# Editing a nanobody against a bacterial glutaredoxin

The only tryptophan in this bacterial glutaredoxin sits on a helix among acidic side chains. That helix and the surface around the nearby CPYC motif form the site for the nanobody variants compared here. Every structure and outcome below is computed, with no binding measured.

Target sequence: MTPKIEVYTTKTCPYCVRAKALLKSRSIAFQEITIDPNDDLQWDALERRSGMQTVPQIFVDGKILGGYTDLADLDARDRLESLKAG

Starting nanobody: AVQLQASGGGFVQPGGSLRLSCAASGFTVSYAYMNWFRQAPGKEREFVSEIRRRDGSTYYADSVKGRFTISRDNSKNTVYLQMNSLRAEDTATYYCAKRRLVAEGAEPEYYWGQGTQVTVSS

The predicted pose of the binder on its target:
């Protein structure tokens, strides 16, 4: 089963760019959800799901994986293969 | 637009009390992280207190714990700072602030209100 990956971002977020680039470089499909950093309702809903107060936030099958530094750490340990399509 | 209007400052004797108010518009205070900061002349702005969205959990700087109480009235969209047992070192301009969502690794960002002056002297 191919996992569903969601990446929550804002428009001006360098680590969001890096997270998406890393996922693409590993042929990992994802859906980007861009949020307005001034929309308190979106931020509240996101924080309640993840416990995180920053972007990016990366979810795998609805469960929080972490931010860019978490993704990069997993990649450095060759732990992203299970996220690939197929 | 986010607007924050702080009021309630004034002159008070040591040991006295004041209540500051922060009327908010353009957002709902119960969905936001709301803060008080203060800045004395020649010093950097410093954290005083925070009330968290929804559950209303509160946090205080060590220098004000037990003397100051942050609260909110959601029906008036207003945050308060009750300041008791005031000391000369509490003399400062007090600012109400709203936190915003920031990128991983970035410094915290705030929308700031205008300050209100609190002066504690004999």
């Amino acid at each position: 089963m191919t996992p569903k990956i969601e990446v929550y971002t804002t428009k001006t977020c360098p680590y969001c760019v890096r997270a998406k680039a890393l996922l693409k470089s590993r042929s990992i499909a994802f859906q980007e959800i861009t949020i307005d950093p001034n929309d308190d309702l979106q931020w509240d809903a996101l924080e309640r799901r993840s416990g995180m107060q920053t972007v990016p936030q990366i979810f795998v099958d609805g469960k929080i994986l972490g931010g860019y530094t978490d993704l990069a750490d997993l990649d450095a340990r060759d732990r992203l293969e299970s996220l690939k399509a197929g | 637009a986010v607007q924050l209007q702080a009021s309630g400052g004034g002159f008070v004797q040591p040991g006295g009390s004041l209540r500051l108010s922060c009327a908010a518009s353009g957002f709902t205070v119960s969905y936001a992280y709301m803060n008080w900061f203060r800045q004395a002349p020649g010093k950097e702005r410093e954290f005083v207190s925070e009330i968290r969205r929804r559950d209303g959990s509160t946090y205080y700087a060590d220098s004000v714990k037990g003397r100051f109480t942050i609260s909110r009235d959601n029906s008036k969209n207003t945050v308060y700072l009750q300041m008791n047992s005031l000391r000369a070192e509490d003399t400062a301009t007090y600012y109400c602030a709203k936190r915003r969502l920031v990128a991983e690794g970035a410094e915290p960002e705030y929308y700031w209100g205008q300050g209100t002056q609190v002066t504690v002297s004999s």

Numbering runs sequentially along each chain, without an antibody scheme. Each candidate edits the best nanobody so far, called the reference, and is compared with it.

## Candidate 1: V102R

V102R probably impairs binding, by prediction. In CDR3, the binder's V102 makes a backbone-to-backbone hydrogen bond with target V55. Arginine could in principle keep that bond, but the variant has no reliable pose, so the contacts leave the loss unexplained. Valine stays.

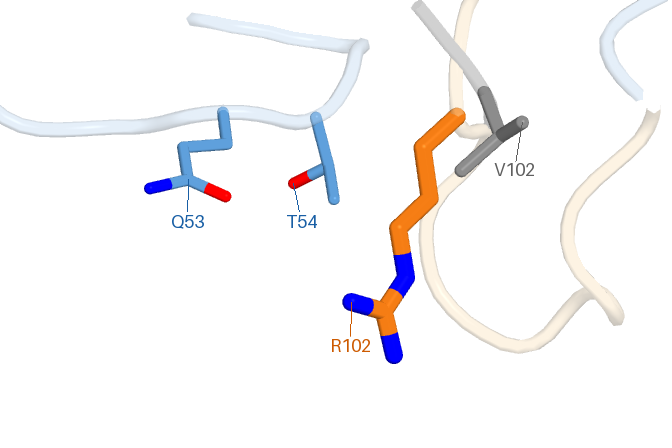
V102R beside target Q53 and T54, with the old side chain gray, the new one orange and target residues blue. In every panel, a dashed line is a polar contact in that particular model; only those that persist from model to model count as bonds in the text.

## Candidate 2: E104M

Following E104M, the complex is predicted to be less stable. This CDR3 glutamate lies against target Y15, G67 and T69, pairs backbones with V55, and hydrogen bonds to the Y68 and T69 backbone and the T69 side chain. The methionine variant cannot be placed with confidence, plausibly because a thioether is a poor substitute for a carboxylate as a hydrogen bond acceptor. The edit is dropped.

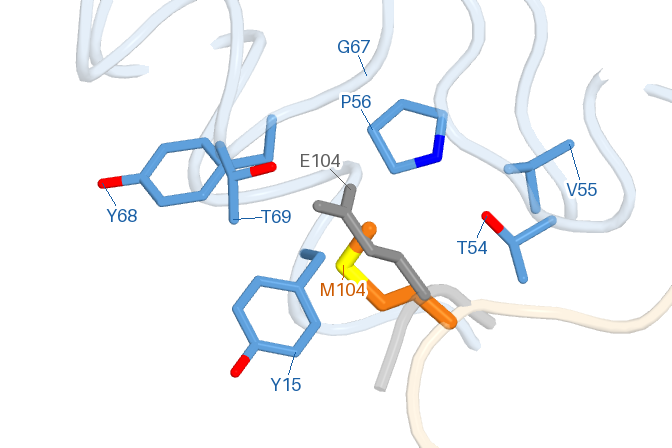
E104M among target Y15, V55, G67, Y68 and T69.

## Candidate 3: R99H

With R99H, binding is expected to decrease relative to the reference. R99 in CDR3 hydrogen bonds to target Q53, while histidine leaves the docking uncertain. The shorter ring may miss that partner or fit the loop poorly, which does not establish that the bond is essential. The reference is unchanged.

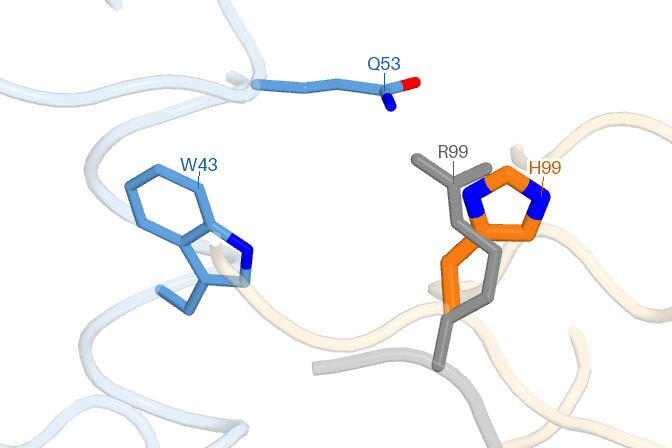
R99H near target W43 and Q53.

## Candidate 4: K98L

For the K98L variant, the modelled interface binds worse. K98 in CDR3 forms a salt bridge with target D40, and no dependable pose emerges with leucine. Taking a positive partner away from that aspartate is the likely cost, and lysine is kept.

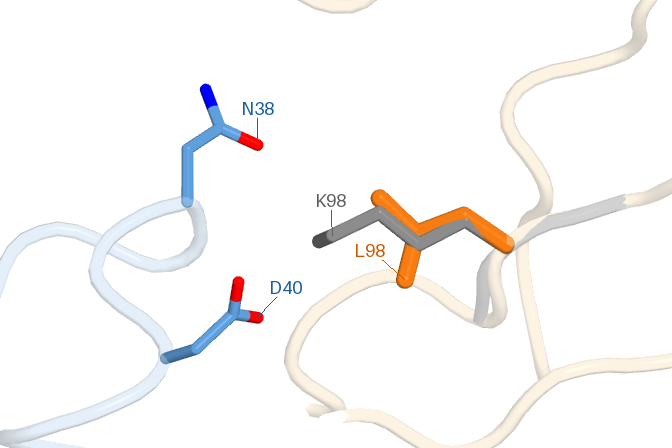
K98L laid onto the earlier design's pose, with target N38 and D40.

## Candidate 5: R100L

Engineered into the reference, R100L is predicted to tighten binding. The CDR3 arginine only grazes target P37, N38 and W43, and leucine just brushes N38. Elsewhere, binder Y31 gains packing against target D44, binder L101 loses target I35 and T54, and binder Y111 loses its hydrogen bond to target N38.

These shifts do not clearly explain the gain, though shedding a charge with no partner may help. R100L is carried forward.

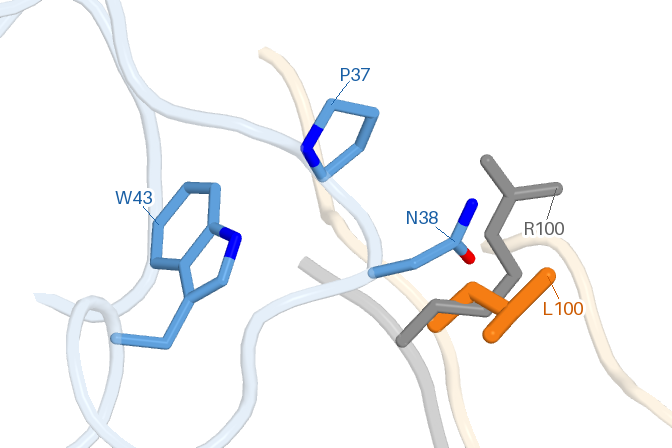
R100L beside target P37, N38 and W43.

## Candidate 6: E104N

Incorporating E104N is expected to reduce affinity sharply. In the reference, the glutamate nestles against target Y15, G67, Y68 and T69 with its hydrogen bonds intact, whereas the asparagine variant has no trustworthy placement. Since both a long nonpolar residue and a short polar one fall behind, the site seems to need glutamate's charge, perhaps along with its reach. Glutamate remains.

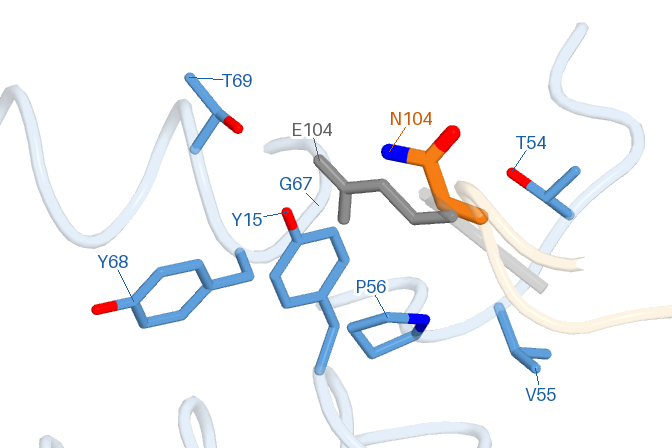
E104N among target Y15, V55, G67, Y68 and T69.

## Candidate 7: R53G

R53G probably impairs binding severely, as modelled. R53 in CDR2 rests on target W43 and D44 and forms a salt bridge with E47. Arginine suits this surface because its long chain can lie along an aromatic ring while its tip meets an acid. Glycine offers neither feature and adds flexibility, which may explain why no clear pose remains. The edit is set aside.

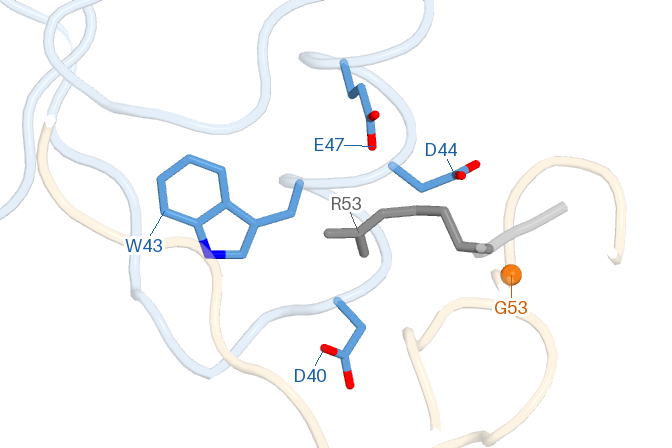
R53G facing target D40, W43, D44 and E47.

## Candidate 8: R52Q and R54D

Following R52Q and R54D, the computed complex is far less stable. Within CDR2, R52 only skims target Q53, while R54 contacts target D44 and R48, forming a salt bridge with the former despite the like charge of the latter.

The variant's placement is uncertain. Aspartate might suit target R48, but it would also face a largely acidic helix as the loop loses positive charge. Neither edit can be blamed alone, and neither is kept.

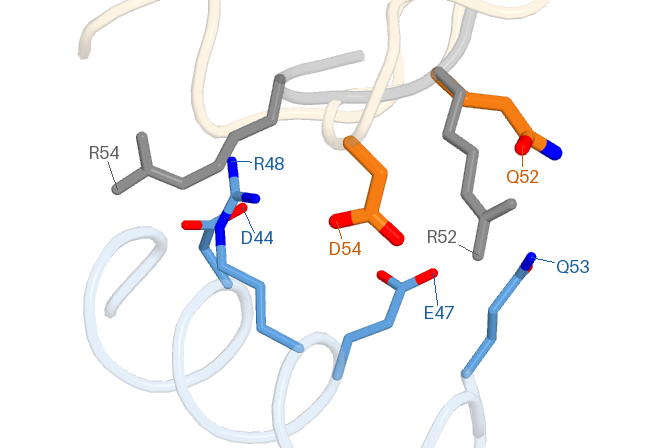
R52Q and R54D with target D44, E47, R48 and Q53.

## Candidate 9: L101Y and A106L

With L101Y and A106L in CDR3, binding is expected to increase over the reference. Tyrosine at 101 touches the same target residues as leucine: T10, P37 and W43. Alanine at 106 has no lasting contact, whereas leucine reaches target P14. Binder E104 loses its packing against target G67.

The new nonpolar contact with proline is a reasonable explanation, although the edits are not tested separately. Both enter the reference.

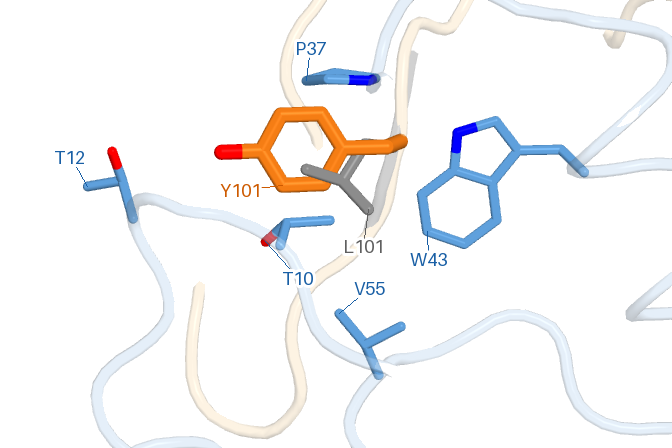
L101Y among target T10, T12, P37, W43 and V55.

## Candidate 10: V102R

For V102R in this background, the modelled interface binds about the same. Arginine, like valine, leans on target T54 and keeps the backbone bond to V55, while binder E104 gains packing against target T69. The contrast with candidate 1 suggests that this edit's effect depends on the surrounding loop. The reference keeps valine.

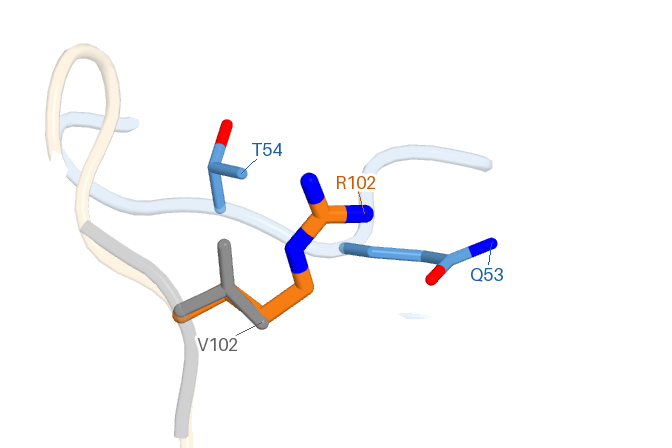
V102R next to target Q53 and T54.

## Candidate 11: E107P

Built into the reference, E107P is predicted to leave binding roughly intact. Neither glutamate nor proline at this CDR3 position engages the target consistently, so the lost charge and added stiffness appear to matter little. The edit is not adopted.

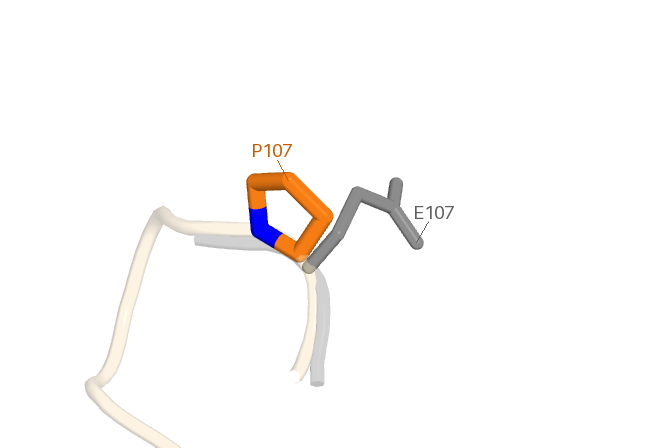
E107P, with no target residue close enough to be drawn.

## Candidate 12: R99V, Y101L and V102R

Incorporating R99V, Y101L and V102R is expected to boost affinity greatly. Valine at 99 gives up the hydrogen bond to target Q53 and makes no persistent contact. Arginine at 102 now lies against and hydrogen bonds to that glutamine, while retaining the contacts with target T54 and V55. Leucine at 101 keeps target T10 and W43 but loses P37, and binder A103 no longer packs against target C13.

Target Q53 thus passes from one arginine to another. Removing binder R99 may make room for R102, but the separate contributions are unresolved. All three edits are carried forward.

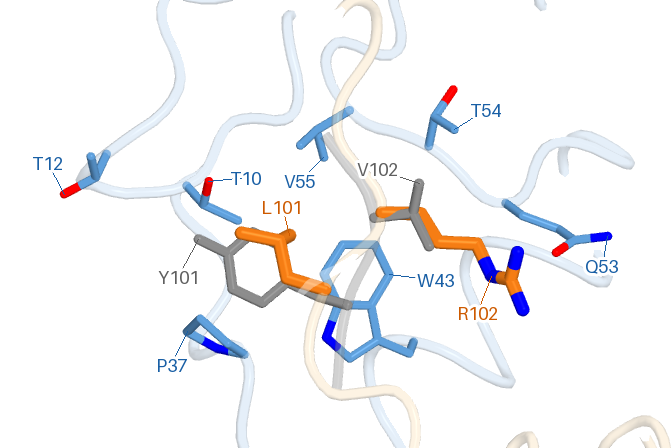
Y101L and V102R with target T10, P37, W43, Q53, T54 and V55.

## Candidate 13: Y31N and Y33L

Y31N with Y33L probably impairs binding heavily, according to the prediction. In CDR1, Y31 covers target L41 and D44, whereas asparagine hardly reaches D40 and L41. Binder Y33 packs against and hydrogen bonds to target E47 and Q53, and leucine retains only the Q53 packing. Binder E104 regains target G67.

The loss of broad rings and a bonding hydroxyl likely accounts for the drop, though each edit's share is unknown. Both tyrosines stay.

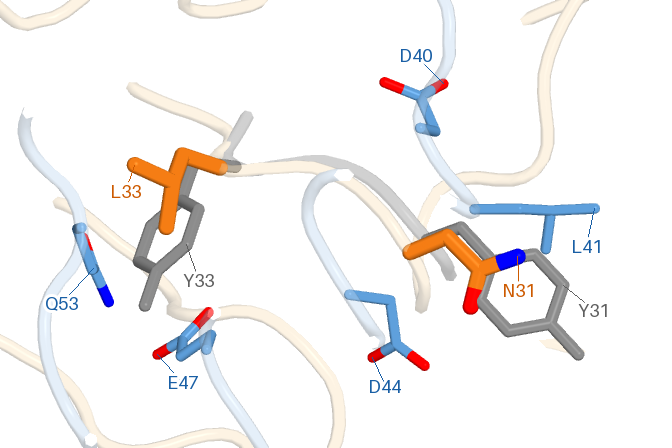
Y31N and Y33L against target D40, L41, D44, E47 and Q53.

## Candidate 14: L100Y

Following L100Y, the complex is predicted to be more stable. Leucine at this CDR3 position now sits against target P37 and N38, and tyrosine does the same, while binder E104 recovers its packing with target G67. The partners at 100 are unchanged, but a flat ring may cover the proline and the neighboring amide more fully. L100Y joins the reference.

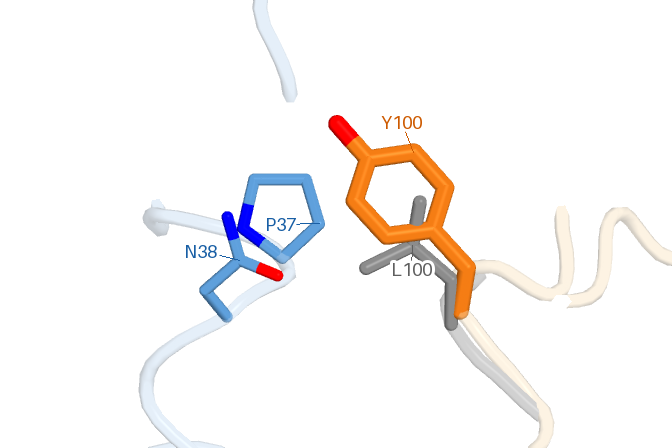
L100Y against target P37 and N38.

## Candidate 15: R54Y, R102V and A103G

With R54Y, R102V and A103G, binding is expected to fall far below the reference. Tyrosine cannot reproduce the salt bridge from binder R54 to target D44, and valine has no side-chain donor to replace R102 at target Q53. Binder A103 only brushes target C13, T54 and V55, but glycine could loosen CDR3. The variant lacks a convincing pose, and any of these changes might contribute. None is retained.

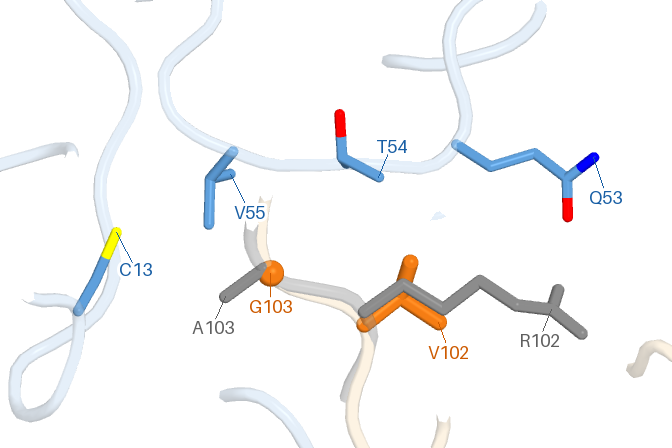
R102V and A103G near target C13, Q53, T54 and V55.

## Candidate 16: R53Y

For the R53Y variant, the modelled interface binds far worse. The reference's arginine still lies on target W43 and D44 and pairs with E47, while tyrosine gives no settled docking. Taken with R53G, this suggests that bulk alone cannot replace a long, positively charged side chain here. Arginine stays.

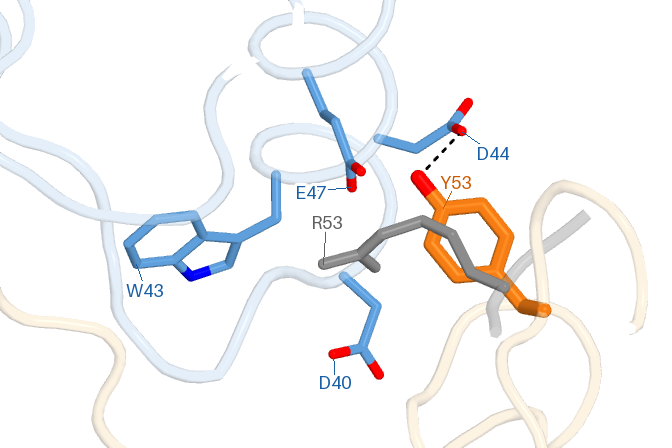
R53Y facing target D40, W43, D44 and E47.

## The resulting design

Candidate 14 is the best overall, carrying R99V, R100Y, V102R and A106L relative to the start. It is predicted to bind far better than the starting nanobody, and its interface is modelled with confidence.

Final sequence: AVQLQASGGGFVQPGGSLRLSCAASGFTVSYAYMNWFRQAPGKEREFVSEIRRRDGSTYYADSVKGRFTISRDNSKNTVYLQMNSLRAEDTATYYCAKVYLRAEGLEPEYYWGQGTQVTVSS

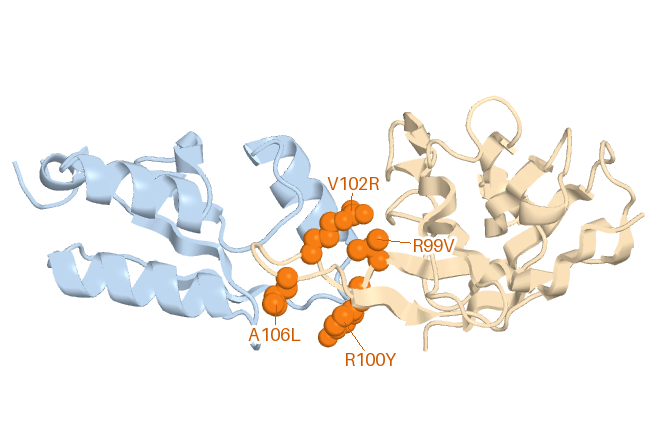
The whole final complex, with the target pale blue, the binder pale orange and side chains that differ from the start as orange spheres.

## What this target wants from a binder

The predictions favor positive charge along the target's acidic helix: binder K98 meets target D40, R54 meets D44, and R52 and R53 meet E47. They also favor keeping the CDR1 tyrosine pair, Y31 and Y33, against that helix.

In CDR3, they favor glutamate at 104 for hydrogen bonds to target Y68 and T69, with the backbones of 102 and 104 holding target V55. Position 100 does best with tyrosine over target P37 and N38. Leucines at 101 and 106 supply nonpolar contact with target W43 and P14, respectively. Arginine at 102 is favored in the combination that includes V99 and L101, where it reaches target Q53, while position 107 tolerates proline without benefit.

The predictions argue against neutral replacements for binder R53, K98 or E104, histidine at 99, stripping positive charge from CDR2, and shrinking both CDR1 tyrosines together.